Researcher: The target is a restriction endonuclease from Microbacteriaceae, possibly just one domain of it: MPTTPSELVHVITRTPLRYATEAQLQEQLAAALTASGNDVTREVVLSDGSSRIDLMVGRIGLEVKVKGSLPDVRRQLSRYARTGDLDALILVTTRSAHHTIPATLAGIPLHLCSLVGVRL

The starting nanobody, numbered sequentially along its chain, is: QVQLVESGGGLVQSGDSLRLSCTASGRSISDYWLGWYRQAPGKRRELVADIDIDGNTKYADSVKGRFTISRDNTKDTVYLQMNSLKPEDTAVYYCNALNEDTMEEYWGKGTQVTVSS

This is the structural model for those sequences.
């Protein structure tokens, strides 16, 4: 069953991904993680009542970004991490501009899953 | 660089009140989200309360109505007033300061709160 953030990142980075939209990317990620034996929930509203994270596997949250500024992404991740709902947070991004994030935030690890340069 | 120092912890009986304080040195806290977390032995660290730069507050469900977070930016201090304490509130309480735009974050070393029956 369980699962570490690094294992989830490994599944994602080994999966051939083809998408035109962020929604298609989220769909493919959910399918890949499910196929590897994980229970994936999508579009989960967090306990602050206003944050919605793209994917969850247990208490590991995954947020998918294909656009957006670094400050906006940082604020979003900070809000998620401070909810107390998560044991870890993975940023899955197609943008190299999003690569500057700390290894931990609000007591949980942050993992970067870069899809930059993964071209098929 | 910011240092956070908690105070006000101790041993109390169920139903008692305690007030925790956390004072920052090195930099003004006015641009930081401030929060209190707690960790009991063998458990995950959990958010107890936080307060943003505008004074908006958020609480864990287990403490709503009993705990109140507040900030005094002129003293670089965040407070946690804890009323109607229960044995399940026993934990090390940690102060946290976070700038959400830069992700700059600081933690205190913690203060023990023990609530006996």
């Amino acid at each position: 069953m369980p699962t570490t953030p690094s294992e989830l990142v490994h599944v994602i980075t080994r999966t051939p991904l083809r998408y035109a939209t962020e929604a298609q990317l989220q769909e493919q990620l959910a399918a890949a993680l499910t196929a590897s034996g994980n229970d994936v929930t999508r579009e989960v509203v967090l306990s602050d009542g206003s944050s919605r994270i793209d994917l969850m596997v247990g208490r590991i949250g995954l947020e998918v970004k294909v656009k957006g500024s670094l400050p906006d992404v940082r604020r979003q991740l900070s809000r998620y991490a401070r909810t107390g709902d998560l044991d870890a947070l993975i940023l899955v991004t197609t943008r190299s501009a999003h690569h500057t994030i700390p290894a931990t935030l609000a007591g949980i690890p942050l993992h970067l899953c870069s899809l930059v340069g993964v071209r098929l | 660089q910011v240092q956070l120092v908690e105070s006000g912890g101790g041993l109390v009986q169920s139903g008692d009140s305690l007030r925790l304080s956390c004072t920052a040195s090195g930099r003004s806290i006015s641009d930081y989200w401030l929060g209190w977390y707690r960790q009991a032995p063998g458990k995950r660290r959990e958010l107890v309360a936080d307060i943003d730069i505008d004074g908006n507050t958020k609480y864990a469900d287990s403490v709503k109505g009993r705990f109140t977070i507040s900030r005094d930016n002129t003293k670089d201090t965040v407070y946690l007033q804890m009323n109607s304490l229960k044995p399940e509130d026993t934990a090390v309480y940690y102060c946290n300061a976070l700038n959400e735009d830069t992700m700059e974050e600081y933690w205190g070393k913690g203060t023990q709160v023990t609530v006996s029956s």

Modeller: All structures and binding effects discussed here are computed predictions, not measurements.

Researcher: The first round changes the binder's serine 28 to threonine and aspartate 31 to glycine. Neither CDR1 residue steadily touches the target. What happens?

Modeller: The variant is inferior by the score, and its placement on the target is uncertain. The contacts don't explain this.

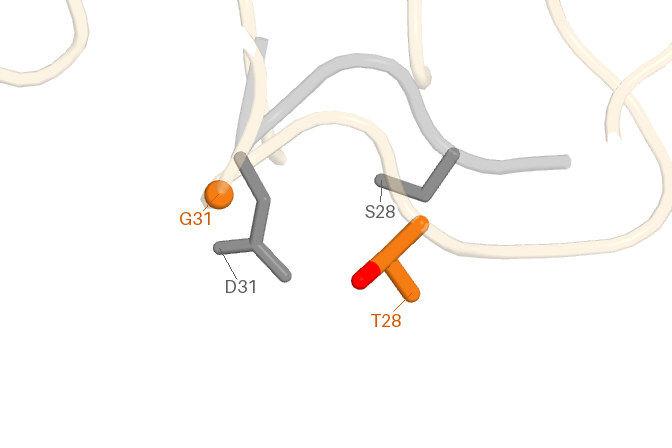
Serine 28 to threonine and aspartate 31 to glycine, with old side chains gray, new ones orange, and no target residues (blue elsewhere) near enough to draw. Only one of the repeated predictions is pictured each time, with dashes for its possible hydrogen bonds; a bond that most other predictions lack is treated as absent in the text.

Researcher: Next come lysine 58 to glutamate, aspartate 101 to proline and threonine 102 to proline. Lys58, in CDR2, grazes target Asp48 and Arg82. In CDR3, Asp101 forms a salt bridge with target Arg75, and Thr102 brushes target Arg74.

Modeller: This comes out far behind in the prediction, with no reliable binding mode. The salt bridge's acid is gone, and consecutive prolines may distort the loop.

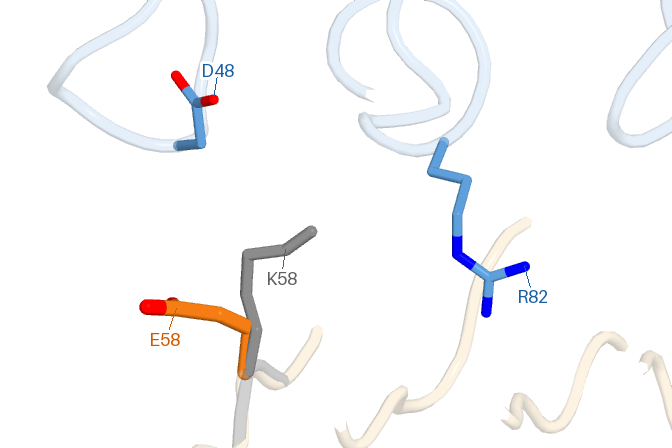
Lysine 58 to glutamate, overlaid on the earlier pose near target Asp48 and Arg82.

Researcher: What about tryptophan 33 to glutamate with methionine 103 to glutamine? Trp33, in CDR1, lies against target Arg79 and Arg82. Met103, in CDR3, nestles among target Arg74, Leu77, Ile101, Pro102 and Leu105.

Modeller: By the score it is far inferior, and no clear pose emerges. Both mutations put polar groups where nonpolar surface probably matters.

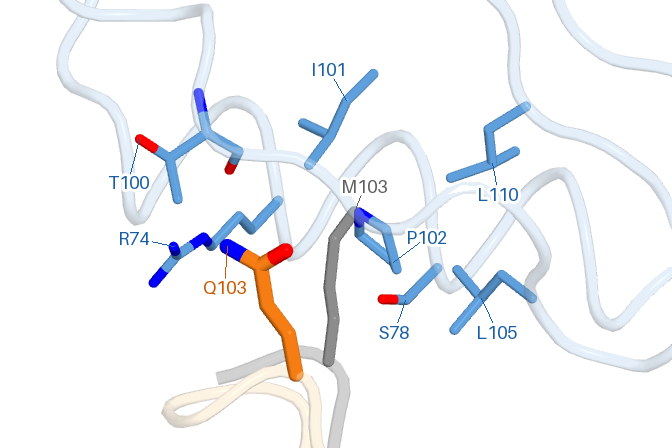
Methionine 103 to glutamine, overlaid on the earlier pose near target Arg74, Pro102 and Leu105.

Researcher: And lysine 58 to serine with leucine 98 to serine? Lys58 is peripheral, while Leu98, in CDR3, rests against target Arg82 and Leu105.

Modeller: The pair comes out well behind in the prediction, without a dependable pose. Serine is probably too small and polar to replace leucine's packing, though either mutation could contribute.

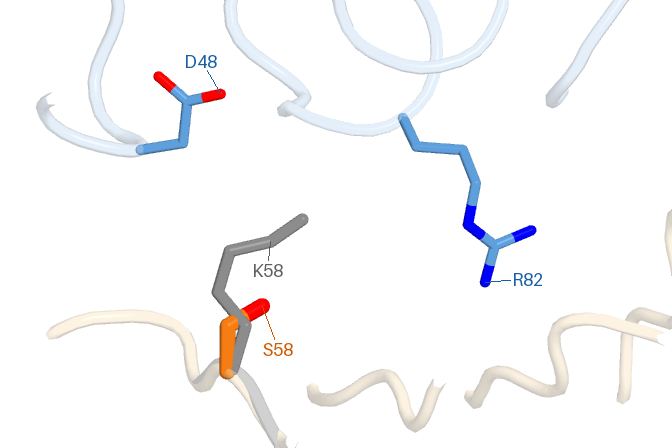
Lysine 58 to serine, overlaid on the earlier pose near target Asp48 and Arg82.

Researcher: Now take glycine 35 to alanine, leucine 98 to phenylalanine and glutamate 100 to tyrosine. Gly35 just reaches target Arg82, which Leu98 also touches. Glu100, in CDR3, leans on target Arg75 and pairs with Arg79.

Modeller: That is much inferior by the score, and its position is unresolved. Two new rings may crowd the target's helix.

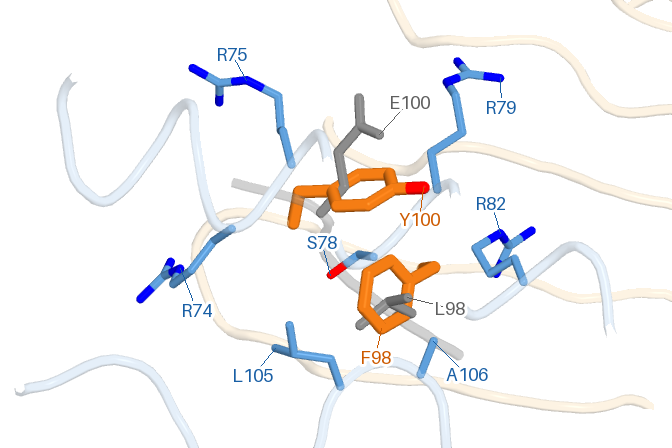
Glutamate 100 to tyrosine and leucine 98 to phenylalanine, with target Arg75, Arg79, Arg82 and Leu105.

Researcher: How about leucine 34 to phenylalanine, asparagine 96 to glycine and methionine 103 to lysine? Leu34 skims target Arg82, CDR3's Asn96 hydrogen-bonds to it, and Met103 occupies the largely hydrophobic patch.

Modeller: It comes out far behind in the prediction, with no settled pose. Glycine cannot supply that side-chain bond, and lysine probably suits the patch poorly, bringing positive charge beside target Arg74.

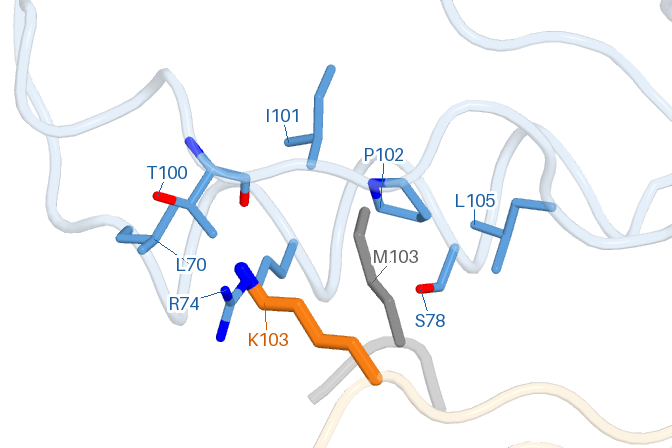
Methionine 103 to lysine, overlaid on the earlier pose near target Arg74, Ile101 and Leu105.

Researcher: This round has aspartate 50 to asparagine, leucine 98 to asparagine and glutamate 105 to aspartate. Asp50, in CDR2, salt-bridges target Arg82. Leu98 and Glu105 touch target Leu105, and Glu105 hydrogen-bonds to the target's Ala106 backbone.

Modeller: The result is greatly inferior by the score and cannot be placed reliably. Lost charge, lost hydrophobic packing and shorter reach are all plausible causes.

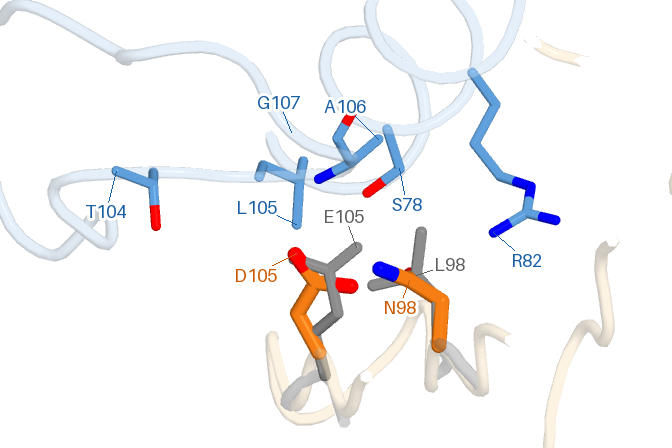
Glutamate 105 to aspartate and leucine 98 to asparagine, overlaid on the earlier pose near target Arg82, Leu105 and Ala106.

Researcher: What of aspartate 50 to tryptophan and methionine 103 to phenylalanine, replacing target Arg82's charge partner and the residue in the patch?

Modeller: In the prediction this comes out far behind, its pose uncertain. Tryptophan cannot form the salt bridge, and a rigid ring may fit the patch less well than flexible methionine.

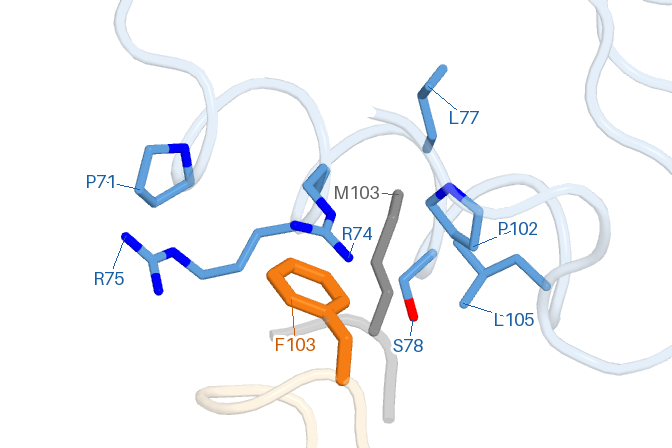
Methionine 103 to phenylalanine, with target Arg74, Leu77, Pro102 and Leu105.

Researcher: Next are tyrosine 32 to phenylalanine, glutamate 100 to proline and methionine 103 to leucine. Tyr32, in CDR1, has no steady contact, Glu100 meets target Arg75 and Arg79, and Met103 fills the patch.

Modeller: This is superior by the score and becomes the working design, carrying all three mutations. Pro100 gives up the salt bridge but sits against target Arg75, with a backbone-to-backbone hydrogen bond. Leu103 keeps target Arg74, Pro102 and Leu105 but loses Leu77 and Ile101. Phe32 still has no steady contact.

Elsewhere, Trp33 gains target Ser78, while Asp101 and Glu105 lose their packing against target Arg75 and Leu105, respectively. Proline may hold CDR3 in a suitable shape, but no mutation can be credited alone.

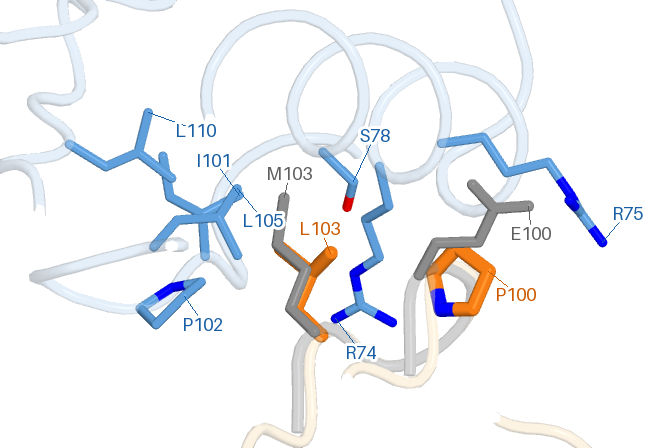
Methionine 103 to leucine and glutamate 100 to proline, with target Arg74, Arg75, Pro102 and Leu105.

Researcher: From there, what about threonine 102 to glutamate and leucine 103 to serine? Thr102 grazes target Arg74, and Leu103 covers part of the patch.

Modeller: The variant comes out far behind the working design in the prediction, with no convincing pose. Serine probably leaves the patch uncovered.

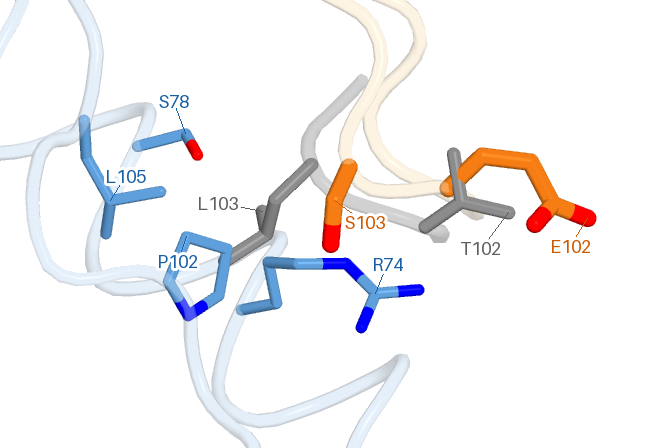
Leucine 103 to serine and threonine 102 to glutamate, with target Arg74, Pro102 and Leu105.

Researcher: And proline 100 to valine with aspartate 101 to glutamate? Both current residues engage target Arg75, Asp101 through its salt bridge.

Modeller: By the score this is much inferior, and its binding mode is unclear. The charge is preserved, so losing proline's backbone constraint is a plausible cause, though untested alone.

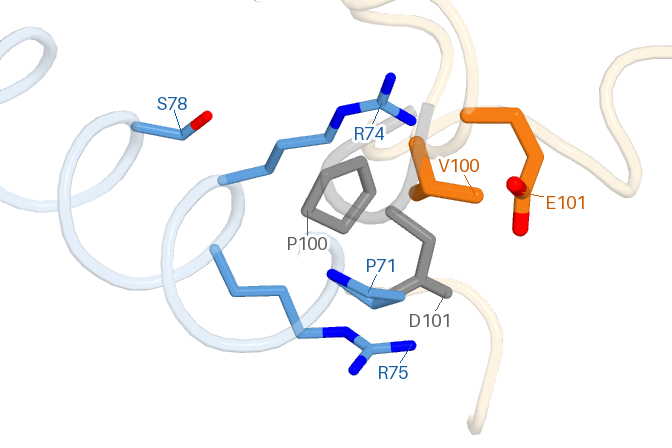
Proline 100 to valine and aspartate 101 to glutamate, with target Pro71, Arg74 and Arg75.

Researcher: Now leucine 98 to isoleucine, threonine 102 to glycine and leucine 103 to valine. Both leucines touch target Leu105, and Thr102 lies by target Arg74.

Modeller: It comes out well behind in the prediction, lacking a trustworthy pose. Side chains branched near the backbone may pack poorly here, and glycine may loosen the loop.

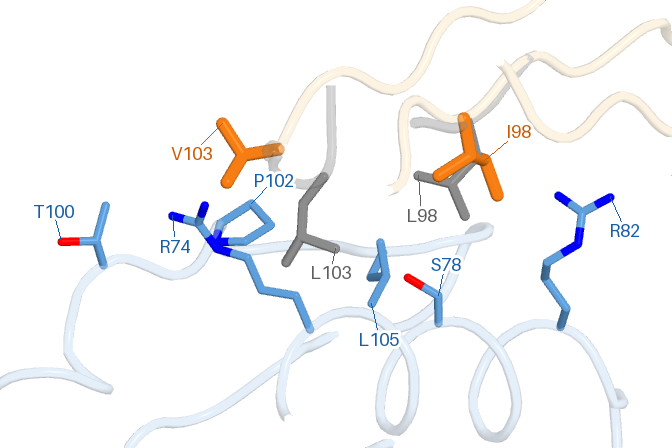
Leucine 103 to valine and leucine 98 to isoleucine, overlaid on the earlier pose near target Arg74, Arg82 and Leu105.

Researcher: What about aspartate 50 to lysine, proline 100 to tyrosine and leucine 103 to arginine? These residues meet target Arg82, Arg75 and the patch, respectively.

Modeller: That combination is far inferior by the score, with no firm placement. The arginine-rich helix likely repels the new positive charges, and proline's constraint is gone too.

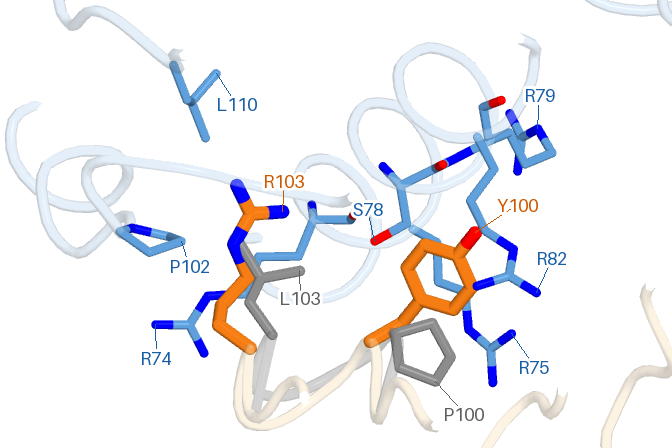
Proline 100 to tyrosine and leucine 103 to arginine, overlaid on the earlier pose near target Arg74, Arg75 and Arg79.

Researcher: Then tryptophan 33 to glutamate and aspartate 101 to threonine? Trp33 spans target Ser78, Arg79 and Arg82, while Asp101 pairs with target Arg75.

Modeller: The prediction has it far behind, its pose unresolved. Glutamate complements arginine's charge but probably cannot replace a broad ring, and threonine forfeits the salt bridge.

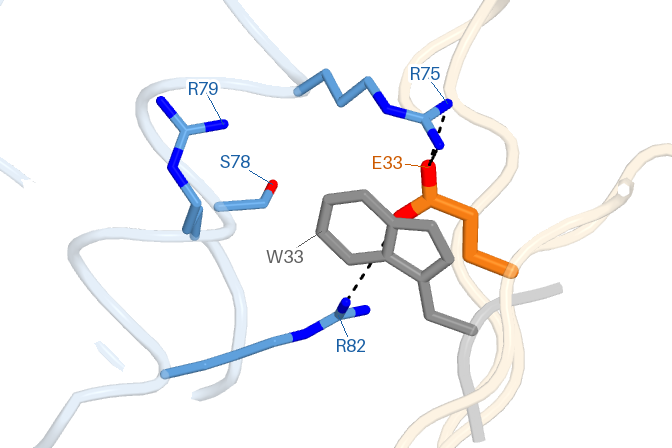
Tryptophan 33 to glutamate, with target Ser78, Arg79 and Arg82.

Researcher: How do aspartate 101 to glutamine and leucine 103 to isoleucine fare, at the bridge to target Arg75 and in the patch?

Modeller: They are greatly inferior by the score, without a reliable pose. Glutamine lacks the charge, and isoleucine's branching may not fit.

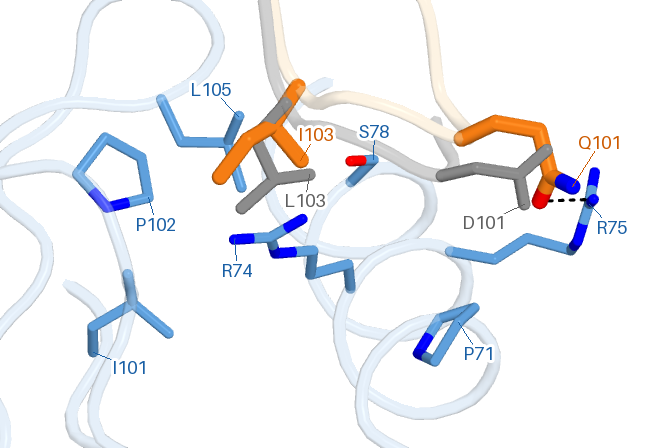
Leucine 103 to isoleucine and aspartate 101 to glutamine, with target Arg74, Arg75 and Leu105.

Researcher: And aspartate 101 to glutamate with leucine 103 to methionine? Asp101 bridges to target Arg75, and Leu103 touches target Arg74, Pro102 and Leu105.

Modeller: This comes out far ahead in the prediction and becomes the working design. Glu101 keeps the salt bridge, lies against target Pro71 and Arg75, and makes a backbone hydrogen bond to Arg74. Met103 retains leucine's contacts and adds target Leu77, Ile101 and Leu110. Glu105 regains target Leu105, while Leu98 loses target Arg82.

Longer reach probably helps, though the two mutations can't be separated. Glu101 also appeared in a far inferior variant with Val100, so it may depend on Pro100 or Met103.

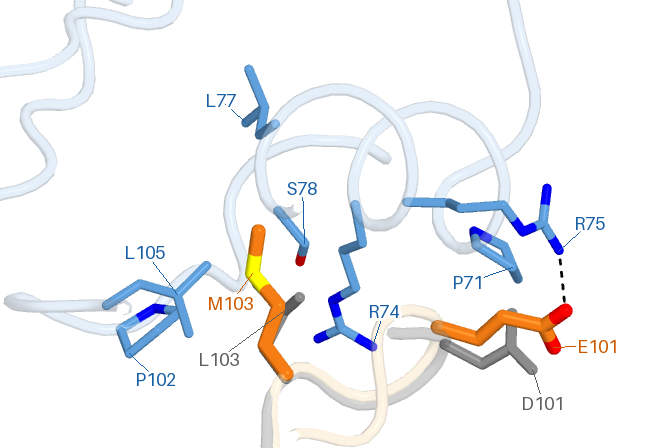
Leucine 103 to methionine and aspartate 101 to glutamate, with target Pro71, Arg74, Arg75 and Leu77.

Researcher: Which design is best overall?

Modeller: That last one, far superior to the start by the score and with a confidently predicted interface: QVQLVESGGGLVQSGDSLRLSCTASGRSISDFWLGWYRQAPGKRRELVADIDIDGNTKYADSVKGRFTISRDNTKDTVYLQMNSLKPEDTAVYYCNALNPETMEEYWGKGTQVTVSS

It carries tyrosine 32 to phenylalanine, glutamate 100 to proline and aspartate 101 to glutamate, with Met103 restored.

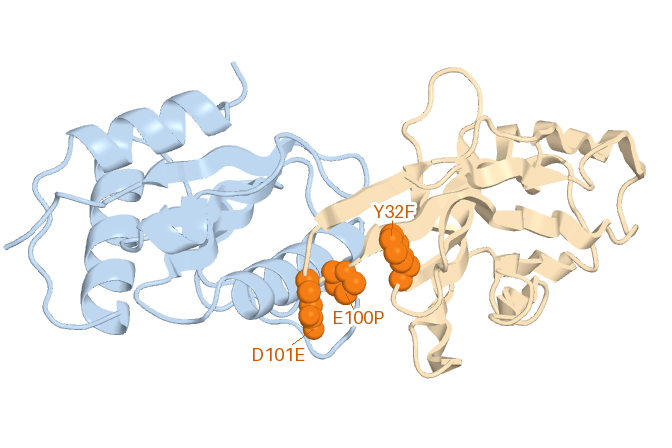
The final complex, target pale blue and binder pale orange, with side chains that differ from the start as orange spheres.

Researcher: What does this target want from a binder?

Modeller: The predictions favor acids and broad packing against its arginine-rich helix. On the binder, that means Glu101 and a loop-constraining Pro100 at target Arg75, Asp50 and hydrogen-bonding Asn96 at target Arg82, and aromatic Trp33 across the helix.

For the neighboring hydrophobic patch, they favor long, flexible Met103, with Leu98 against target Leu105 and Glu105 reaching the target's Ala106 backbone. Framework residues add support: Arg44 pairs with target Asp87, Leu47 touches target Arg82, and Trp107 covers target Ala106.

They disfavor removing the acids at binder positions 50 and 101, adding positive charge near the helix, and putting polar, aromatic or beta-branched residues at 98 or 103. Since the mutations always came in groups, each preference remains an inference.